User: The target is a Mur ligase N-terminal catalytic domain-containing protein from a Chloroflexota bacterium.

Target sequence: MRLDELARGAGAVLEGDPEVEITGIAYDSRRVSPGDLFVAVHGLHVDGHHYVGDAVAKGAAAIALERRVEVPKGVAVLRMPSTRIGLAELSAEFYGPVR

Starting minibinder, 63 residues: MERLRELFRIFRDIFEIAEVDDSAYSAFEELTRVFEEFERSGTEEAEERFREAMRRFLKALRQ

A model of the two together, with the target as the first chain:
């Protein structure tokens, strides 16, 4: 699925290449596969924003963020107010029956 | 159907990772029931109820 379609479906602001192909959704930097959109969730125990570099090193094709953090050059970013909510919306767009 | 099961795995993980409002829990329980009906029957009617329950759940998360 193209990154711009995902961004539009989830109401996210896209920065970078809109034609990036996304082949999976990840929210645990240790489980990132090449082609994943890594969603940096600020959770109860771990803040995913601290692992953006790790996610990119594992092949994340794009990163979704709720605040500004350093992102490796050339990596597309989706910006949204809440990545907790965004994870649900992006996953529903990517996997679900929503048209 | 396997893609939808992956989606539900992600939704359950959200409740474990992040703080979620009680209304979202209620909406998720309803979404789960409707998904099970859709999975069992496979009818267009059950699918439409599932899509509606999905919209309600996503709306509840935004509160």
């Amino acid at each position: 699925m193209r990154l711009d379609e995902l961004a539009r479906g989830a109401g996210a602001v896209l920065e970078g290449d809109p034609e990036v192909e996304i082949t999976g959704i990840a929210y645990d930097s240790r489980r990132v596969s090449p082609g994943d959109l890594f969603v940096a969730v600020h959770g109860l125990h771990v803040d995913g924003h601290h692992y953006v570099g790790d996610a990119v090193a594992k092949g994340a094709a794009a990163i979704a963020l709720e605040r500004r953090v350093e992102v490796p050059k050339g990596v597309a970013v989706l910006r949204m107010p809440s990545t907790r909510i965004g994870l649900a919306e992006l996953s529903a767009e990517f996997y679900g029956p929503v048209r | 159907m396997e893609r939808l099961r992956e989606l539900f795995r992600i939704f359950r993980d959200i409740f474990e990772i992040a703080e979620v409002d009680d209304s979202a829990y209620s909406a998720f329980e309803e979404l789960t029931r409707v998904f099970e009906e859709f999975e069992r029957s496979g009818t267009e009617e059950a699918e439409e109820r599932f899509r509606e329950a999905m919209r309600r759940f996503l709306k509840a998360l935004r509160q």

How does this design sit?

Reply: Binder helix 1 lays L7, I10, F11 and I14 along the target helix bearing L87, A88, S91, A92 and Y95. Binder D13 hydrogen-bonds to target Y27, and binder I17 makes a backbone hydrogen bond with target L44. From helix 3, L58 rests against target A88 and E89, R62 forms a salt bridge with E89, and F50 and R51 reach target P97. These structures and all the effects on binding, however plausible, are computed rather than measured.

User: What does R3→V/I14→Q do?

Reply: It is predicted to diminish binding sharply. In the parent, meaning the best design so far, R3 hydrogen-bonds to the target's F94 backbone, and I14 lies against target L87 and A88. The variant cannot be placed reliably. Burying a polar glutamine may be costly, but the edits are not separated.

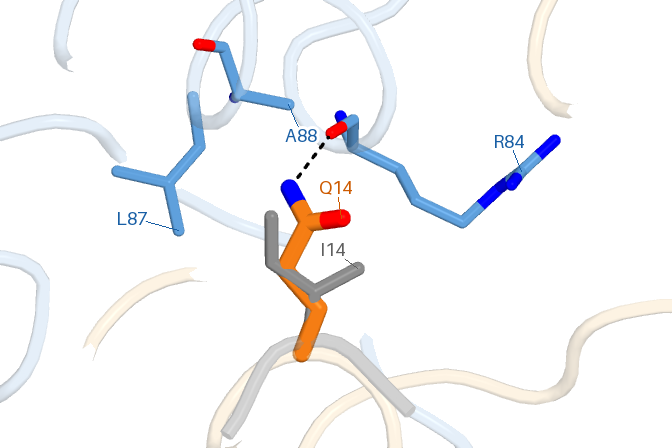
I14→Q near target R84, L87 and A88, with the old side chain gray, the new one orange and target residues blue. The close-ups each come from a single predicted structure, whose polar contacts are dashed; the text goes by what most predictions agree on, which may be fewer bonds.

User: And E6→M/L61→D?

Reply: This pair is predicted to diminish binding. Methionine keeps position 6 against target Y95. On helix 3, D61 forms a salt bridge with target R84, which leucine only grazes, but the binder loses contacts with target E89, G96 and P97. The bridge may not repay the cost of stripping water from aspartate.

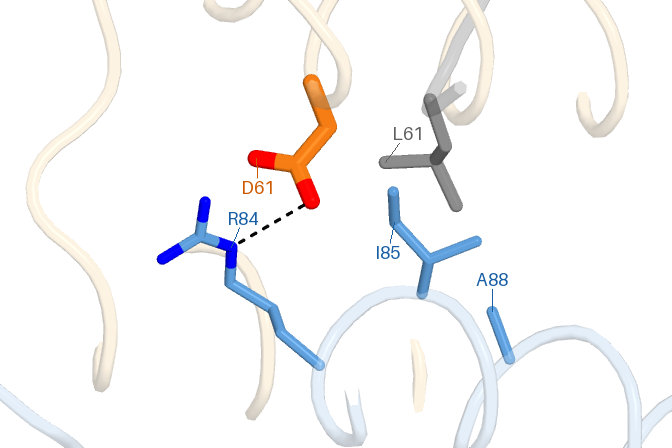
L61→D beside target R84, I85 and A88.

User: How about A18→T/E48→R/L58→I?

Reply: The variant is predicted to boost binding and becomes the parent. Loop residue 18 still meets target R84, I58 keeps target A88 but leaves E89, and position 48 stays off the interface. Binder E19 and L61 gain backbone hydrogen bonds to R84, which may help, though no single edit can take the credit.

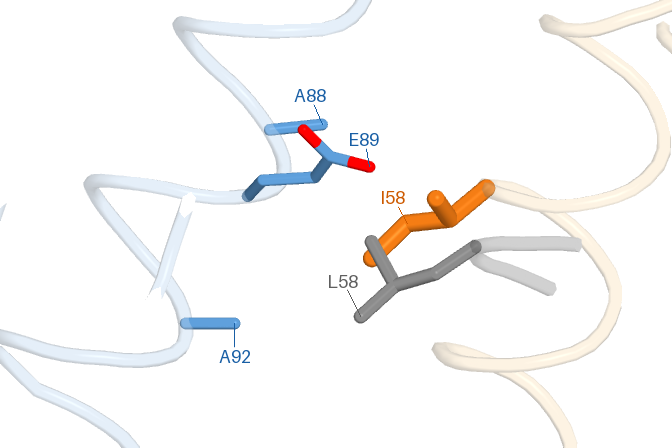
L58→I with target A88, E89 and A92.

User: What happens with E6→D/L7→V?

Reply: Predicted binding diminishes. Both shorter side chains still touch target Y95, but valine loses leucine's contacts with target S91 and A92. Position 7 probably needs leucine's reach, although both new residues also tend to suit helices less well.

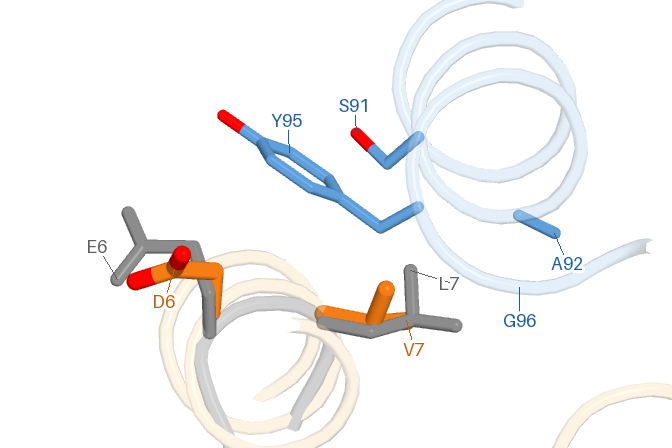
L7→V and E6→D near target S91, A92, Y95 and G96.

User: And L4→P/F15→L?

Reply: These edits are predicted to boost binding, and both carry forward. Binder L4 only brushes target Y95 and G96, while proline has no lasting contact, nor does either residue at 15. The contacts do not explain the gain.

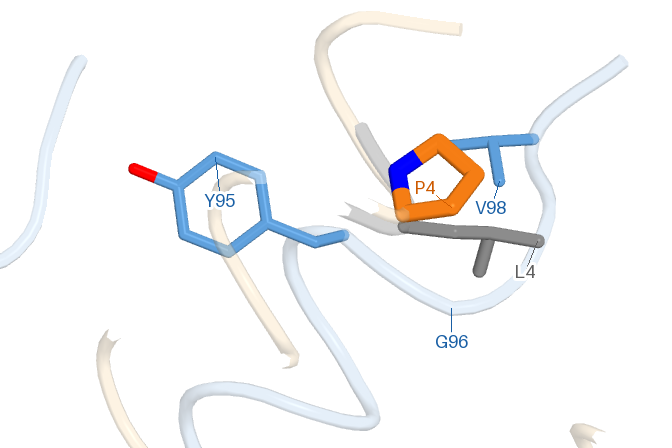
L4→P with target Y95, G96 and V98.

User: What about F11→Y/D13→W/G42→K/L61→T?

Reply: Together they are predicted to diminish binding greatly. Binder Y11 adds a hydrogen bond to the target's A88 backbone, while W13 gives up the bond to target Y27 and spreads onto V41 and L87. Binder T61 keeps the backbone bond to target R84, and K42 stays clear. The bulkier helix 1 may seat poorly, since binder L7 leaves target A92 and I17 leaves target V41.

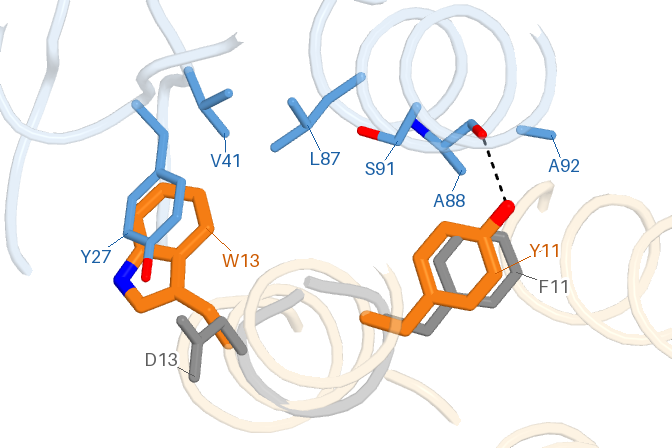
D13→W and F11→Y among target Y27, V41, L87, A88, S91 and A92.

User: How does R3→G/E6→R/I17→L/E47→R fare?

Reply: Predicted binding is about the same, so the parent stays. Glycine drops the hydrogen bond to target F94, R6 still lies on target Y95, and R47 finds no steady partner. Binder L17 shifts from target V41 to Y27 while keeping the L44 backbone bond, which may be why the swap is tolerated.

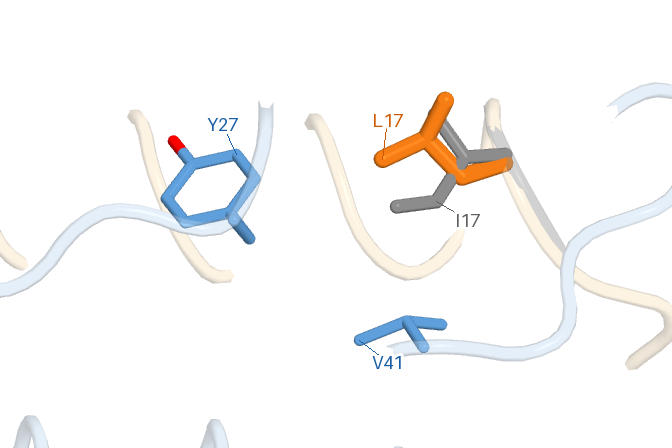
I17→L near target Y27 and V41.

User: And R3→G/I17→M/E47→R?

Reply: This leaves predicted binding essentially level. Binder M17 also trades target V41 for Y27 and retains the L44 bond. Position 3 again loses its hydrogen bond, while R47 gains one to the target's P97 backbone. These changes may be minor or may cancel.

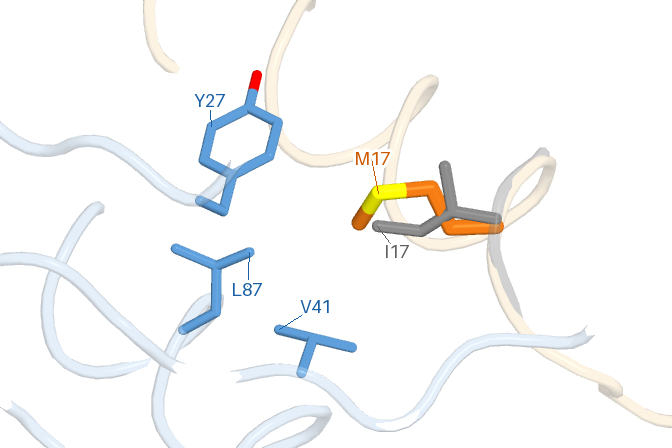
I17→M beside target Y27, V41 and L87.

User: What comes of I14→R/T18→E/R51→L/L61→Q?

Reply: Binding is predicted to diminish steeply. In the parent, I14 nestles against target R84, L87 and A88, T18 and L61 also engage R84, and R51 skims target P97 and V98. The variant has no dependable placement. That also happens with glutamine at 14, suggesting this position needs a nonpolar side chain, though neither variant isolates it.

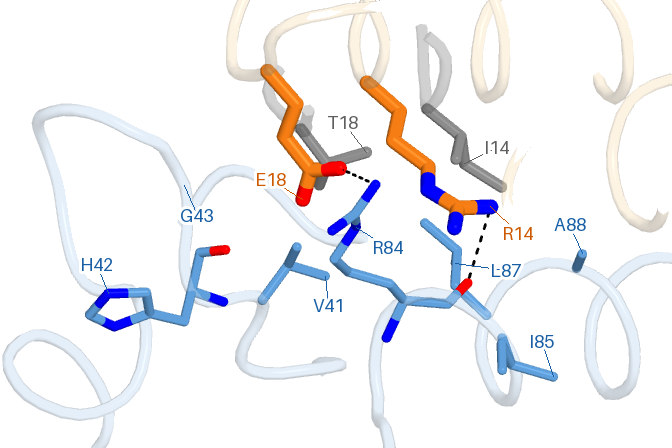
I14→R and T18→E near target residues including R84, L87 and A88.

User: What about E6→R/R9→Q?

Reply: No real change in binding is predicted. Position 6 touches target Y95 with either charge, so its aliphatic stem may be what counts. Neither residue at binder position 9 holds a steady contact here.

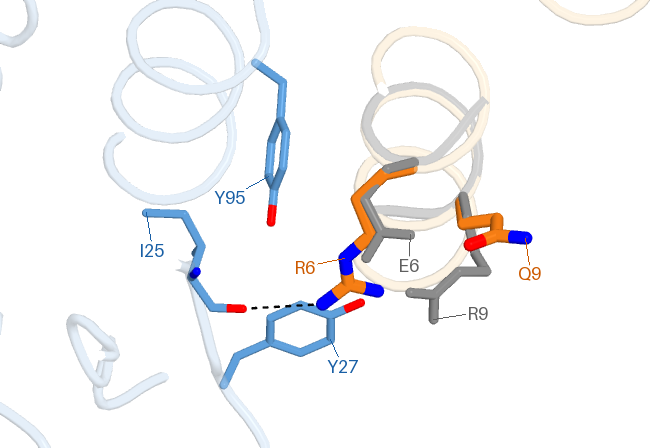
E6→R and R9→Q with target I25, Y27 and Y95.

User: And I10→W/T43→E?

Reply: This variant is predicted to diminish binding severely. Binder I10 sits among target Y27, L87, S91 and Y95. Tryptophan keeps these and adds target I25, while binder I17 slips from target V41 to Y27. As binder loop position 43 is off the interface, an oversized ring at 10 is the likelier cause. More contact need not mean a better fit.

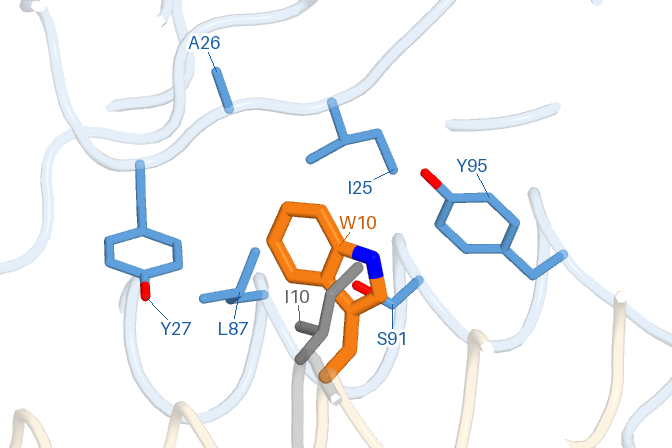
I10→W amid target I25, A26, Y27, L87, S91 and Y95.

User: What does I17→D/F38→L/E47→R/R51→Y do?

Reply: It is predicted to boost binding, giving a new parent. Binder Y51 settles against target G96 and P97, where arginine makes only glancing contact, and binder M54 gains target A92. Aromatic rings often stack well on proline, so tyrosine plausibly helps. Binder D17 loses target V41 but keeps the L44 backbone bond, and positions 38 and 47 have no steady contact. A net gain can hide an unhelpful edit.

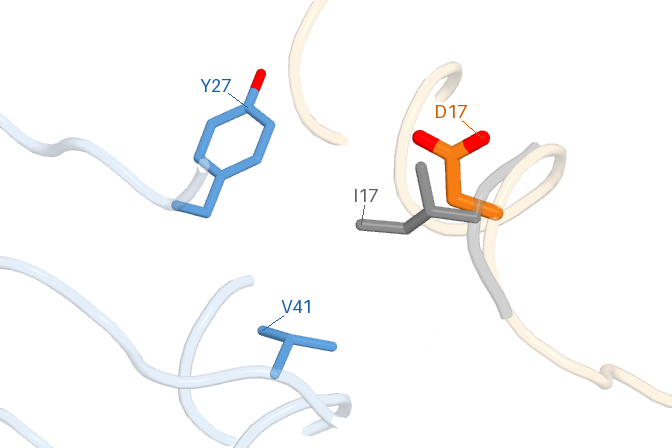
I17→D beside target Y27 and V41.

User: How about D17→M/T18→S?

Reply: Predicted binding holds roughly steady. Methionine adds contact with target Y27 and V41, and serine stays against target R84 as threonine does. The extra nonpolar contact brings no evident benefit in this pairing, and the parent is kept.

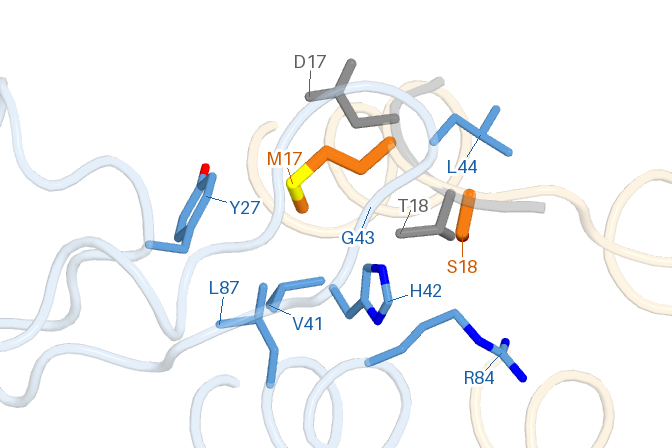
D17→M and T18→S near target residues including Y27, V41, L44 and R84.

User: And E6→R/T18→S?

Reply: The pair is predicted to leave binding much as it is. Binder R6 adds a hydrogen bond to target Y95, and D17 gains contacts with target G43 and L44, but S18 largely withdraws from target R84. Gains and losses may balance.

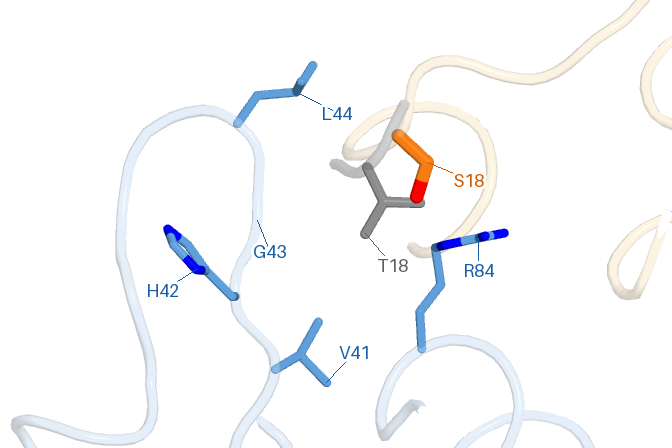
T18→S with target V41, H42, G43, L44 and R84.

User: What happens with R3→G/D17→I?

Reply: A boost in binding is predicted, and this becomes the parent. Isoleucine restores contact with target V41 and keeps the L44 bond, while glycine sheds arginine's hydrogen bonds to the target backbone at F94, Y95 and G96. Earlier variants with G3 are neutral, so matching isoleucine to nonpolar V41 is the likelier contributor, though it is not isolated.

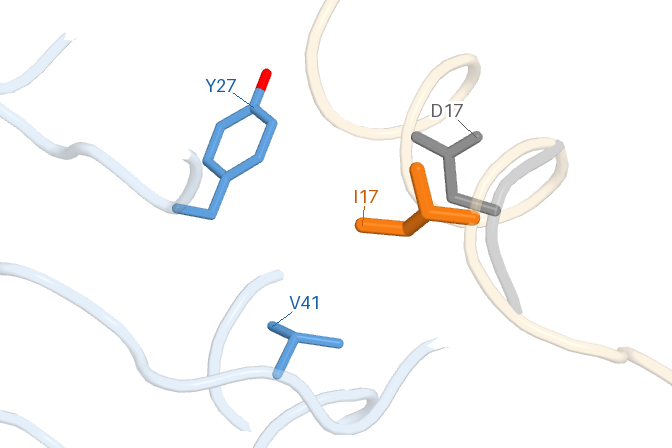
D17→I next to target Y27 and V41.

User: What about I17→L/Y51→M?

Reply: These edits are predicted to diminish binding. Binder L17 moves from target V41 to Y27, and M51 loses tyrosine's hold on target G96 and P97. Since L17 appears earlier in a neutral variant, suspicion falls mainly on the missing ring.

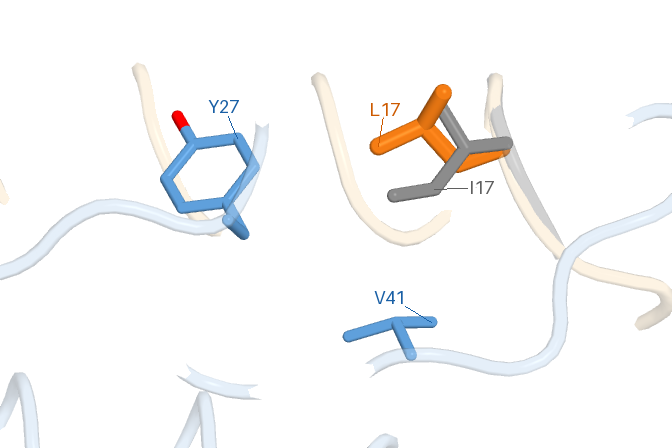
I17→L alongside target Y27 and V41.

User: And E6→R/D13→L/I58→V/L61→E?

Reply: Binding is expected to diminish. Binder L13 still touches target Y27 but cannot hydrogen-bond to it, and the parent's bond from R9 to Y27 goes too. R6 and V58 preserve their positions' contacts, while E61 gains a salt bridge with target R84. The lost bonds, the acid at 61, or both may be responsible.

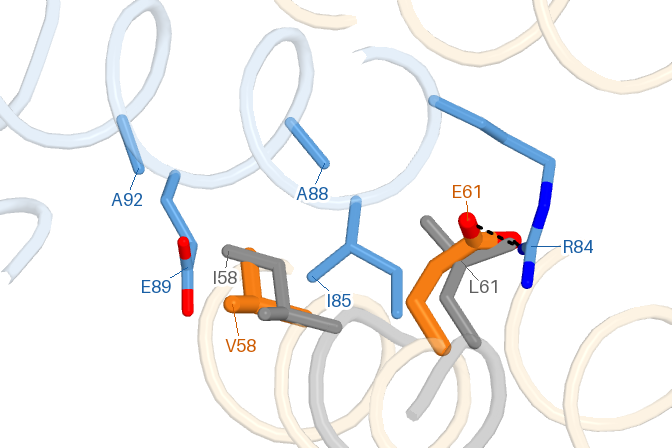
I58→V and L61→E near target R84, I85, A88, E89 and A92.

User: How does G42→N/R56→N/R62→K fare?

Reply: Predicted binding scarcely moves, and the parent stays. Like arginine, K62 touches target I85 and forms a salt bridge with E89, so either positive side chain seems to serve. Binder positions 42 and 56 remain off the interface.

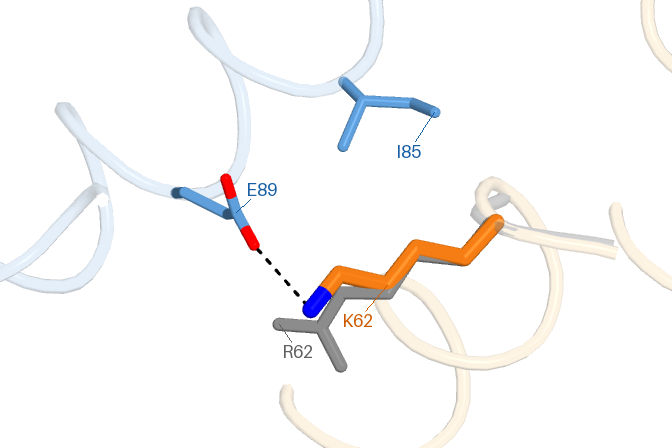
R62→K beside target I85 and E89.

User: Which design is best overall, and what does this target want?

Reply: The best is the parent produced by R3→G/D17→I: MEGPRELFRIFRDILEITEVDDSAYSAFEELTRVFEELERSGTEEARRRFYEAMRRFIKALRQ

Relative to the start it carries R3→G/L4→P/F15→L/A18→T/F38→L/E47→R/E48→R/R51→Y/L58→I. Together these are predicted to boost binding greatly, and the interface is modelled with confidence.

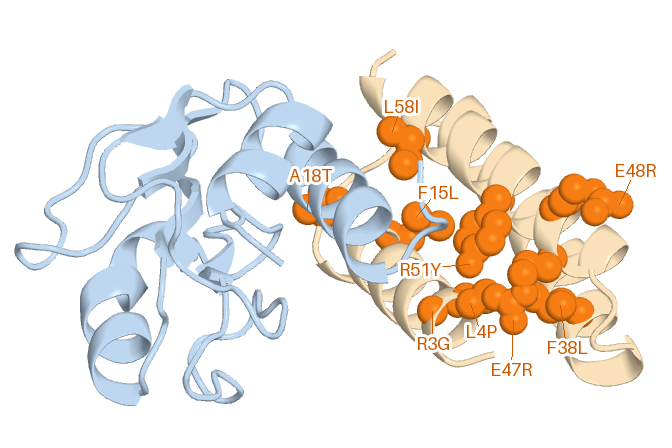
The final complex, with the target pale blue, the binder pale orange and side chains that differ from the start as orange spheres.

The predictions favor a nonpolar stripe of binder L7, I10, F11 and I14 along target L87, A88, S91 and Y95. Beside it, they favor hydrogen bonds from binder D13 and R9 to target Y27, with T18 against target R84. Position 17 keeps its backbone bond to target L44 with several side chains, and isoleucine against V41 appears a good choice. On helix 3, they favor an aromatic residue at 51 against target G96 and P97, nonpolar M54 and I58 over target A92 and A88, and a positive charge at 62 facing target E89. Position 6 accepts either charge.

Judging from variants with combined edits, the predictions disfavor polar or charged residues at 14, tryptophan at 10, a shorter side chain at 7, nonpolar replacements at 13, and acids at 61, even when these form a salt bridge with target R84.